Q: The target is a bacterial CaiB/BaiF family protein.

Target sequence: MTRAEFEAELRKLIQAFETGTGNERCVACVSCERCVDCTFCRNSKALQRCHYCVDTQRSSDSTHCRGCRDLIACSHCVASERCTQSSYLVRSVDCTGCTYCFGCVGLVRKDFHILNQPYDRGTYFKLTAKLMRELGLSAGTGAEPAAAAPSRSAAAQR

Starting binder: SILAMLRSVAAEFDKFSDEIVREGIDFFKEMEAESAGSPEGEILRRFIAILNDALASGGDRAAQKKPMEEFIRELQ

A: Every structure and binding effect here is a computed estimate, not a measurement.

Q: With the starting binder as the reference, is E23M predicted to bind more strongly, more weakly or the same?

A: More strongly. On the binder's second helix, E23 hydrogen-bonds to target Y52, whereas M23 lies against target H51, Y52, T63 and H64. The pose shifts, bringing binder V9 and I20 onto target F40 and loosening some contacts nearby. An uncharged side chain may suit this partly aromatic patch better. This becomes the reference.

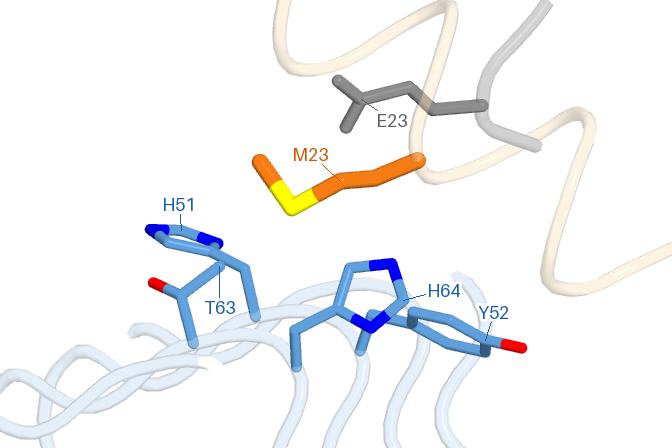
E23M beside target H51, Y52, T63 and H64, with the old side chain gray, the new one orange and target residues blue. The close-ups each come from a single predicted structure, whose polar contacts are dashed; the description keeps to bonds found in a majority of the models.

Q: What happens to binding with S8D+F27M+E30K?

A: It likely drops sharply, and no reliable pose emerges. Binder S8 only grazes the target, but F27 rests against target F40 and Y52, and E30 pairs with target R66. Losing the ring or reversing that charge could each be costly. The reference stays.

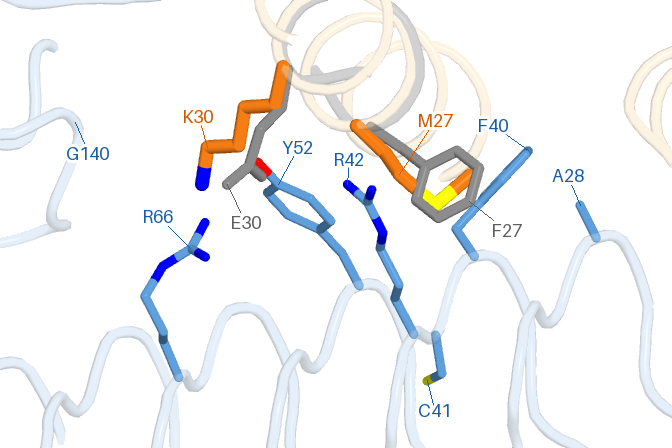
F27M+E30K laid onto the earlier pose, near target F40, R42, Y52 and R66.

Q: Is S8Q+F27Y positive, negative or null for affinity?

A: Positive, most likely. The longer Q8, on the first helix, reaches target V27 and hydrogen-bonds to the backbone of target A28. Binder Y27 bonds to that backbone too, keeping its ring against target F40 and Y52 and adding C41 and R42. Either could help, and both carry forward.

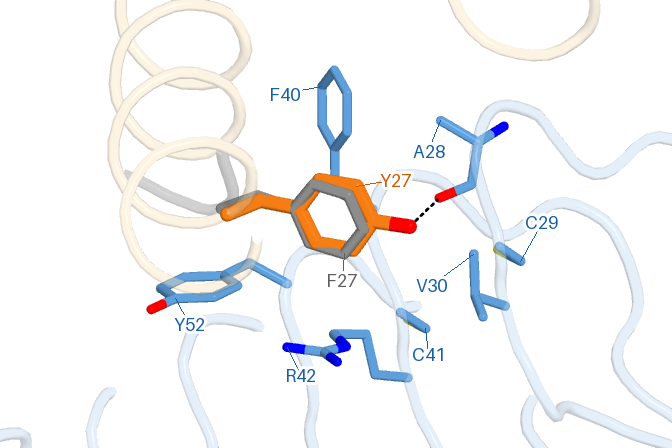
F27Y among target A28, F40, C41, R42 and Y52.

Q: Would Y27F+E30D+L44Y be preferred over the reference?

A: Yes, it is predicted to bind better. Binder F27 gives up the backbone bond but touches target V30. The shorter D30 loses the salt bridge to target R66, while keeping a hydrogen bond to target Y52 and nestling against it. Position 44, on the third helix, makes no lasting target contact before or after. The credit is unresolved, and this design becomes the reference.

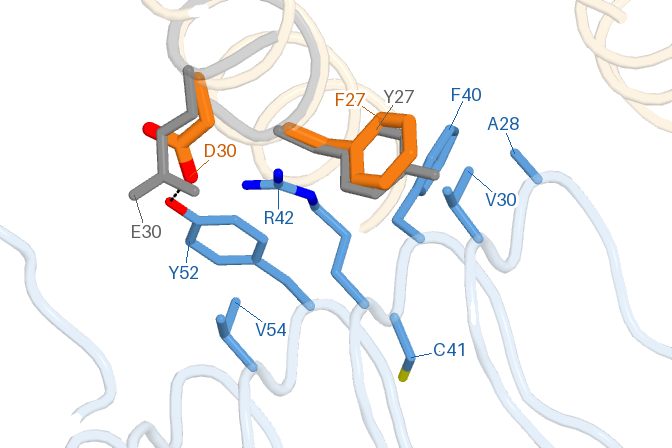
Y27F+E30D near target A28, V30, F40, R42 and Y52.

Q: Does F16L retain, exceed or fall short of the reference's binding?

A: It is expected to retain it. In a binder loop, F16 touches target T39 and F40, while leucine keeps only F40. A smaller hydrophobic group seems sufficient, though the reference keeps F16.

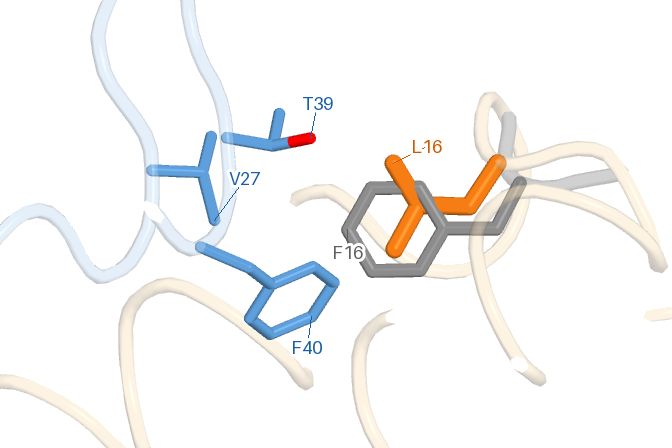
F16L beside target T39 and F40.

Q: Does D30N+E34A bind more tightly or more loosely?

A: More loosely, by prediction. Binder N30 still hydrogen-bonds to target Y52 and also reaches target G142. Alanine cannot form E34's salt bridge with target R42, and binder F27 and M31 lose that arginine too. Removing both acids near a positive residue may be the cost. Neither mutation is kept.

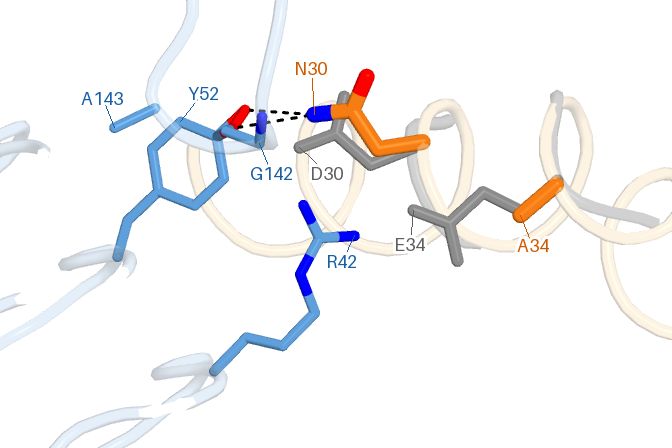
D30N+E34A near target R42, Y52 and G142.

Q: Sort F27E+E34D: stronger, weaker or no change?

A: Far weaker in the model, with no dependable pose. Glutamate puts a charge where the binder's ring sits among target A28, V30, F40, R42 and Y52, and the shorter D34 may struggle to reach R42. The charge in a largely nonpolar site is the likelier problem, though it is not isolated. The reference stands.

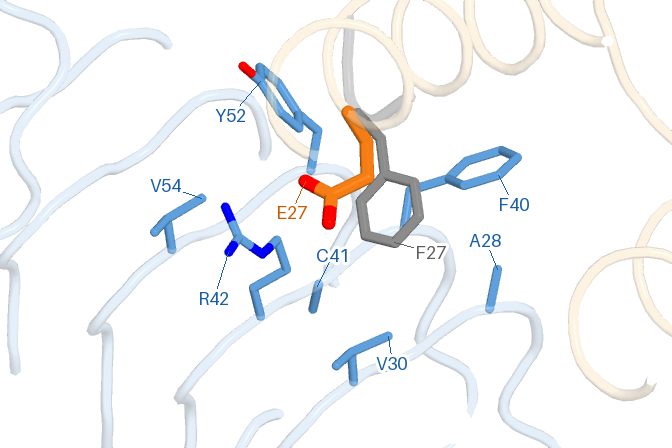
F27E laid onto the earlier pose, among target A28, V30, F40, R42 and Y52.

Q: What does F27Y alone do to binding?

A: It likely stays put, so F27 remains. Tyrosine regains the backbone bond to target A28 and loses target V30. The shared ring seems to matter more than the hydroxyl, which also points to E30D or L44Y as the source of their design's gain.

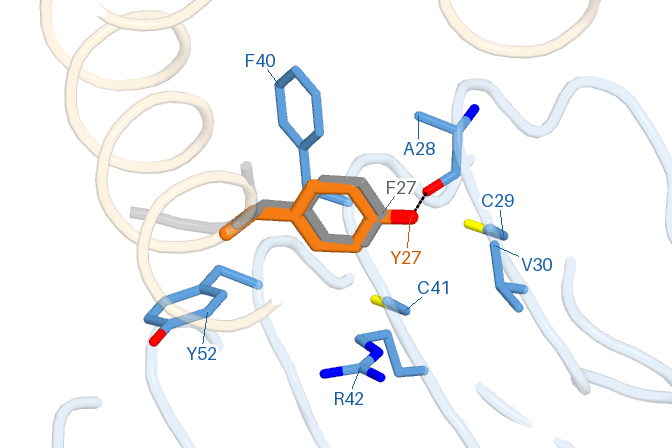
F27Y near target A28, V30, F40, R42 and Y52.

Q: How does E34Q rate for affinity?

A: Null, most likely. Glutamine only brushes target R42, and binder F27 and M31 lose touch with it. However, binder D30 takes over the salt bridge, which may compensate. The reference keeps E34.

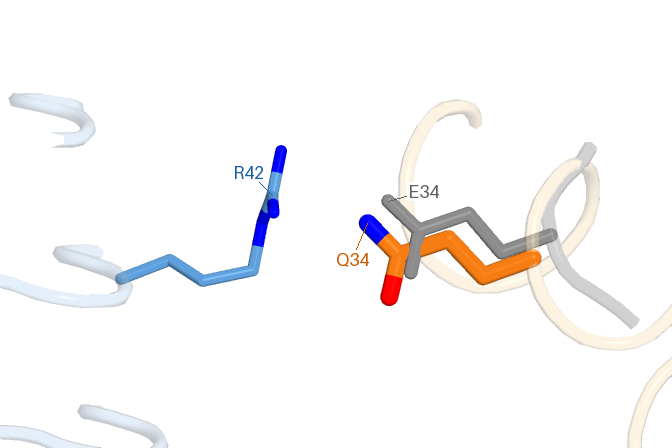
E34Q beside target R42.

Q: Would Q8R be preferred for engaging the target?

A: No, neither is predicted to bind better, so Q8 stays. Glutamine hydrogen-bonds to the backbone of target C26 and A28. Arginine keeps the C26 bond and the contact with target V27, so either long hydrogen-bond donor appears to serve.

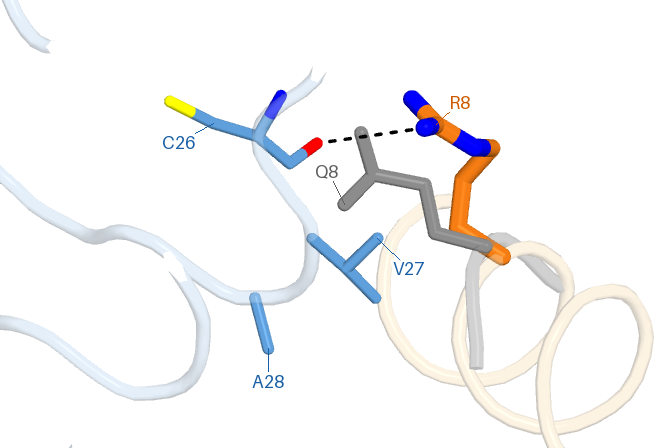
Q8R beside target C26, V27 and A28.

Q: Does D30N+E34R match, exceed or fall short of the reference?

A: It is predicted to fall far short and is dropped. Binder N30 loses target Y52, and R34 puts a positive charge beside target R42 in place of a salt bridge. Binder F27 and M31 lose R42, and Q8 slips off target V27. Repulsion with neither acid left to offset it is a plausible cause.

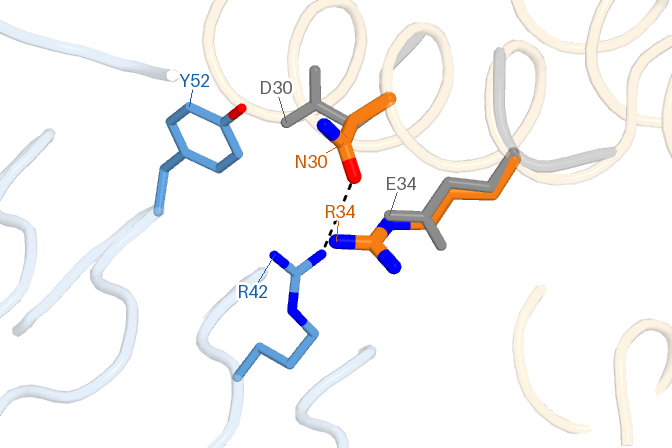
D30N+E34R near target R42 and Y52, with the old binder laid onto the new pose.

Q: Is V9E+M23Y a tighter or looser binder?

A: Much looser, the model suggests. Binder E9 still meets target F40, but now sets a charge against that nonpolar ring. The bulky Y23 keeps target T63 and H64 while losing H51 and Y52. Either could be responsible, and the reference is unchanged.

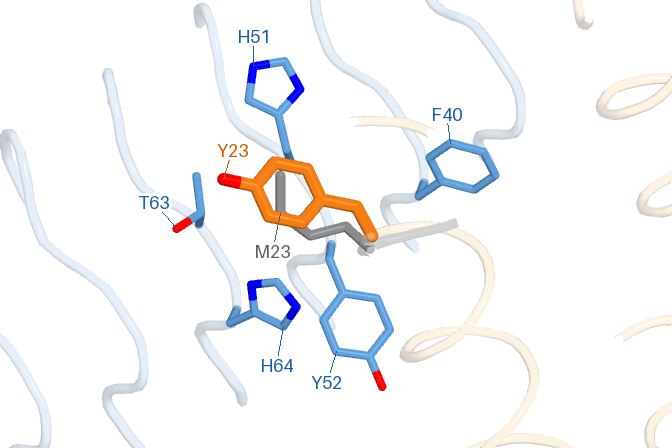
M23Y near target H51, Y52, T63 and H64.

Q: Where does E12A fall: stronger, weaker or no change?

A: No change is predicted. Both side chains touch target V27 from the first helix, and a valine offers the acid no charge partner, which may be why alanine does as well. E12 stays.

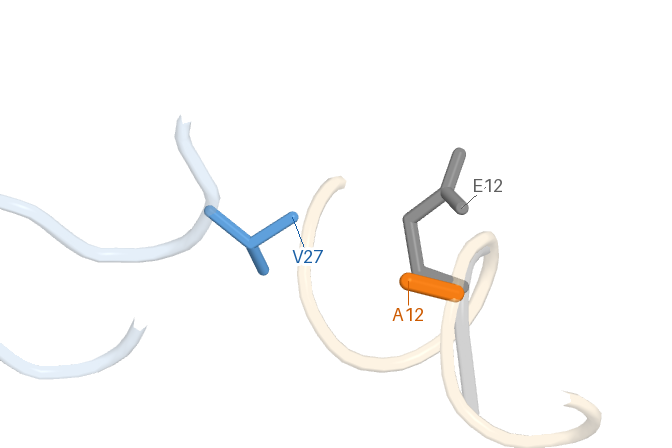
E12A beside target V27.

Q: What happens with F16T+F27L+E34Y?

A: Binding likely falls steeply, and the model finds no convincing pose. Binder F16 and F27, which both touch target F40, lose their rings, and the salt bridge to target R42 goes too. This echoes the other designs without a ring at 27, though each has additional mutations. The reference holds.

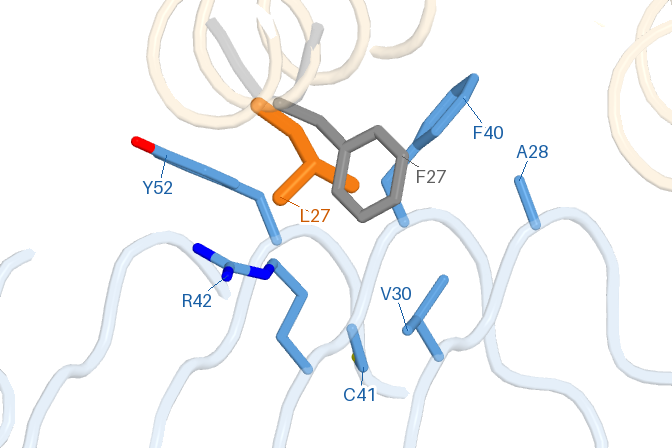
F27L laid onto the earlier pose, among target A28, V30, F40, R42 and Y52.

Q: Is E34K positive, negative or null?

A: Null, most likely, and it is not adopted. Lysine replaces the salt bridge with a like charge near target R42. Binder F27 and M31 lose R42, and M23 loses target H64. These contacts do not explain the tolerance, but D30 is still present, suggesting that D30N contributes to the losses in both designs containing it.

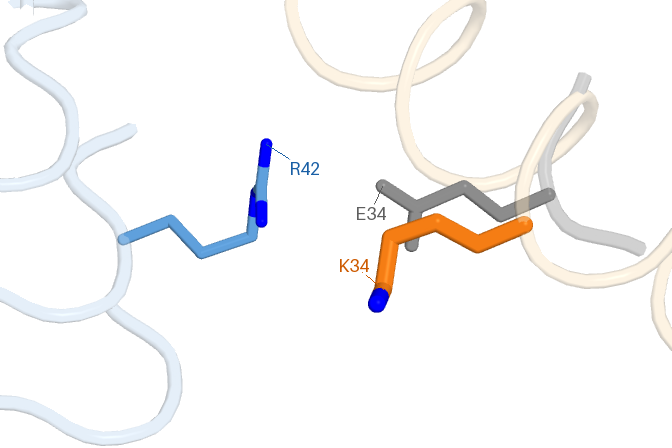
E34K beside target R42.

Q: Would R7E+M23N+E69R be preferred over the reference?

A: No, their predicted binding is similar, so the reference stays. Binder positions 7 and 69 have no stable target contact either way. N23 keeps only target Y52, and binder F16 loses target T39. Methionine's wider reach therefore seems dispensable, and its advantage over glutamate may come from removing the charge.

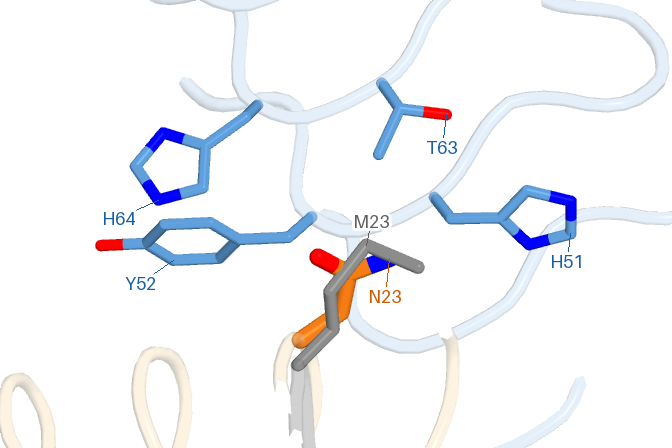
M23N near target H51, Y52, T63 and H64.

Q: Does E12R+M31F retain, exceed or fall short of the reference's binding?

A: It should retain it, by prediction. Binder R12 touches target V27 as glutamate does. Binder F31 keeps methionine's contact with target R42 and adds target V30, but Q8 loses target V27 and F27 loses R42. These changes may cancel, and neither mutation is kept.

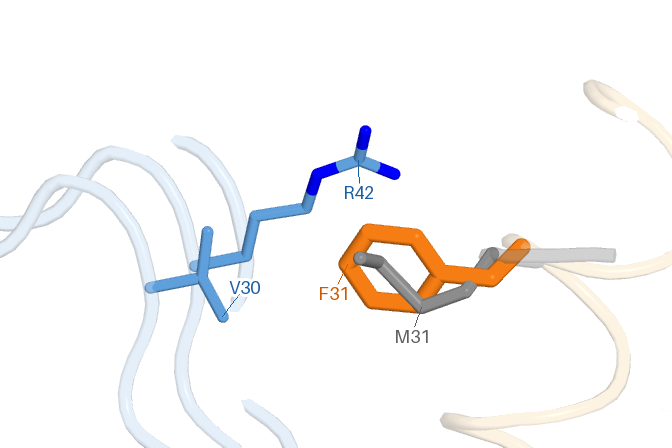
M31F beside target V30 and R42.

Q: Which design is best overall?

A: The one carrying S8Q+E23M+E30D+L44Y, which is predicted to bind far better than the start, with a confidently modelled interface.

Its sequence: SILAMLRQVAAEFDKFSDEIVRMGIDFFKDMEAESAGSPEGEIYRRFIAILNDALASGGDRAAQKKPMEEFIRELQ

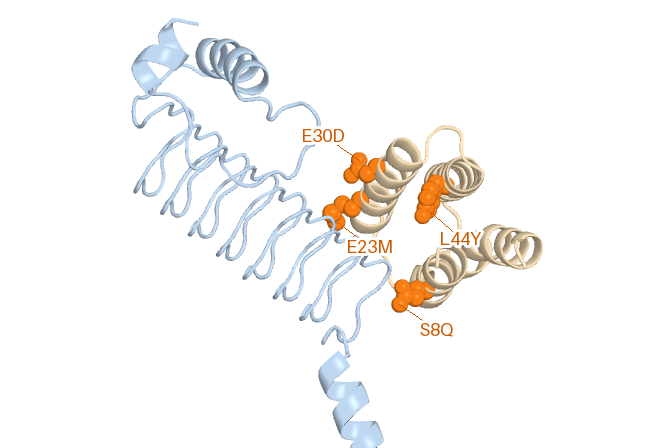
The final complex, with the target pale blue, the binder pale orange and side chains that differ from the start as orange spheres.

Q: What does this target want from a binder?

A: The predictions favor an aromatic ring at binder position 27, either phenylalanine or tyrosine, set among the target's loop residues A28, F40, R42 and Y52. Nonpolar binder residues at 9, 16, 20 and 28 surround target F40, and leucine suffices at 16. They also favor a long hydrogen-bond donor at binder 8 for the target backbone around C26, an uncharged, modestly sized residue at binder 23, and aspartate at binder 30 beside target Y52. Binder positions 12 and 34 are tolerant, the latter at least while D30 remains.

The models disfavor designs that lose the ring at 27, remove the acids at both 30 and 34, or combine a charge at 9 with a bulky ring at 23. Each of those warnings comes from combined mutations, so no single substitution can take the blame.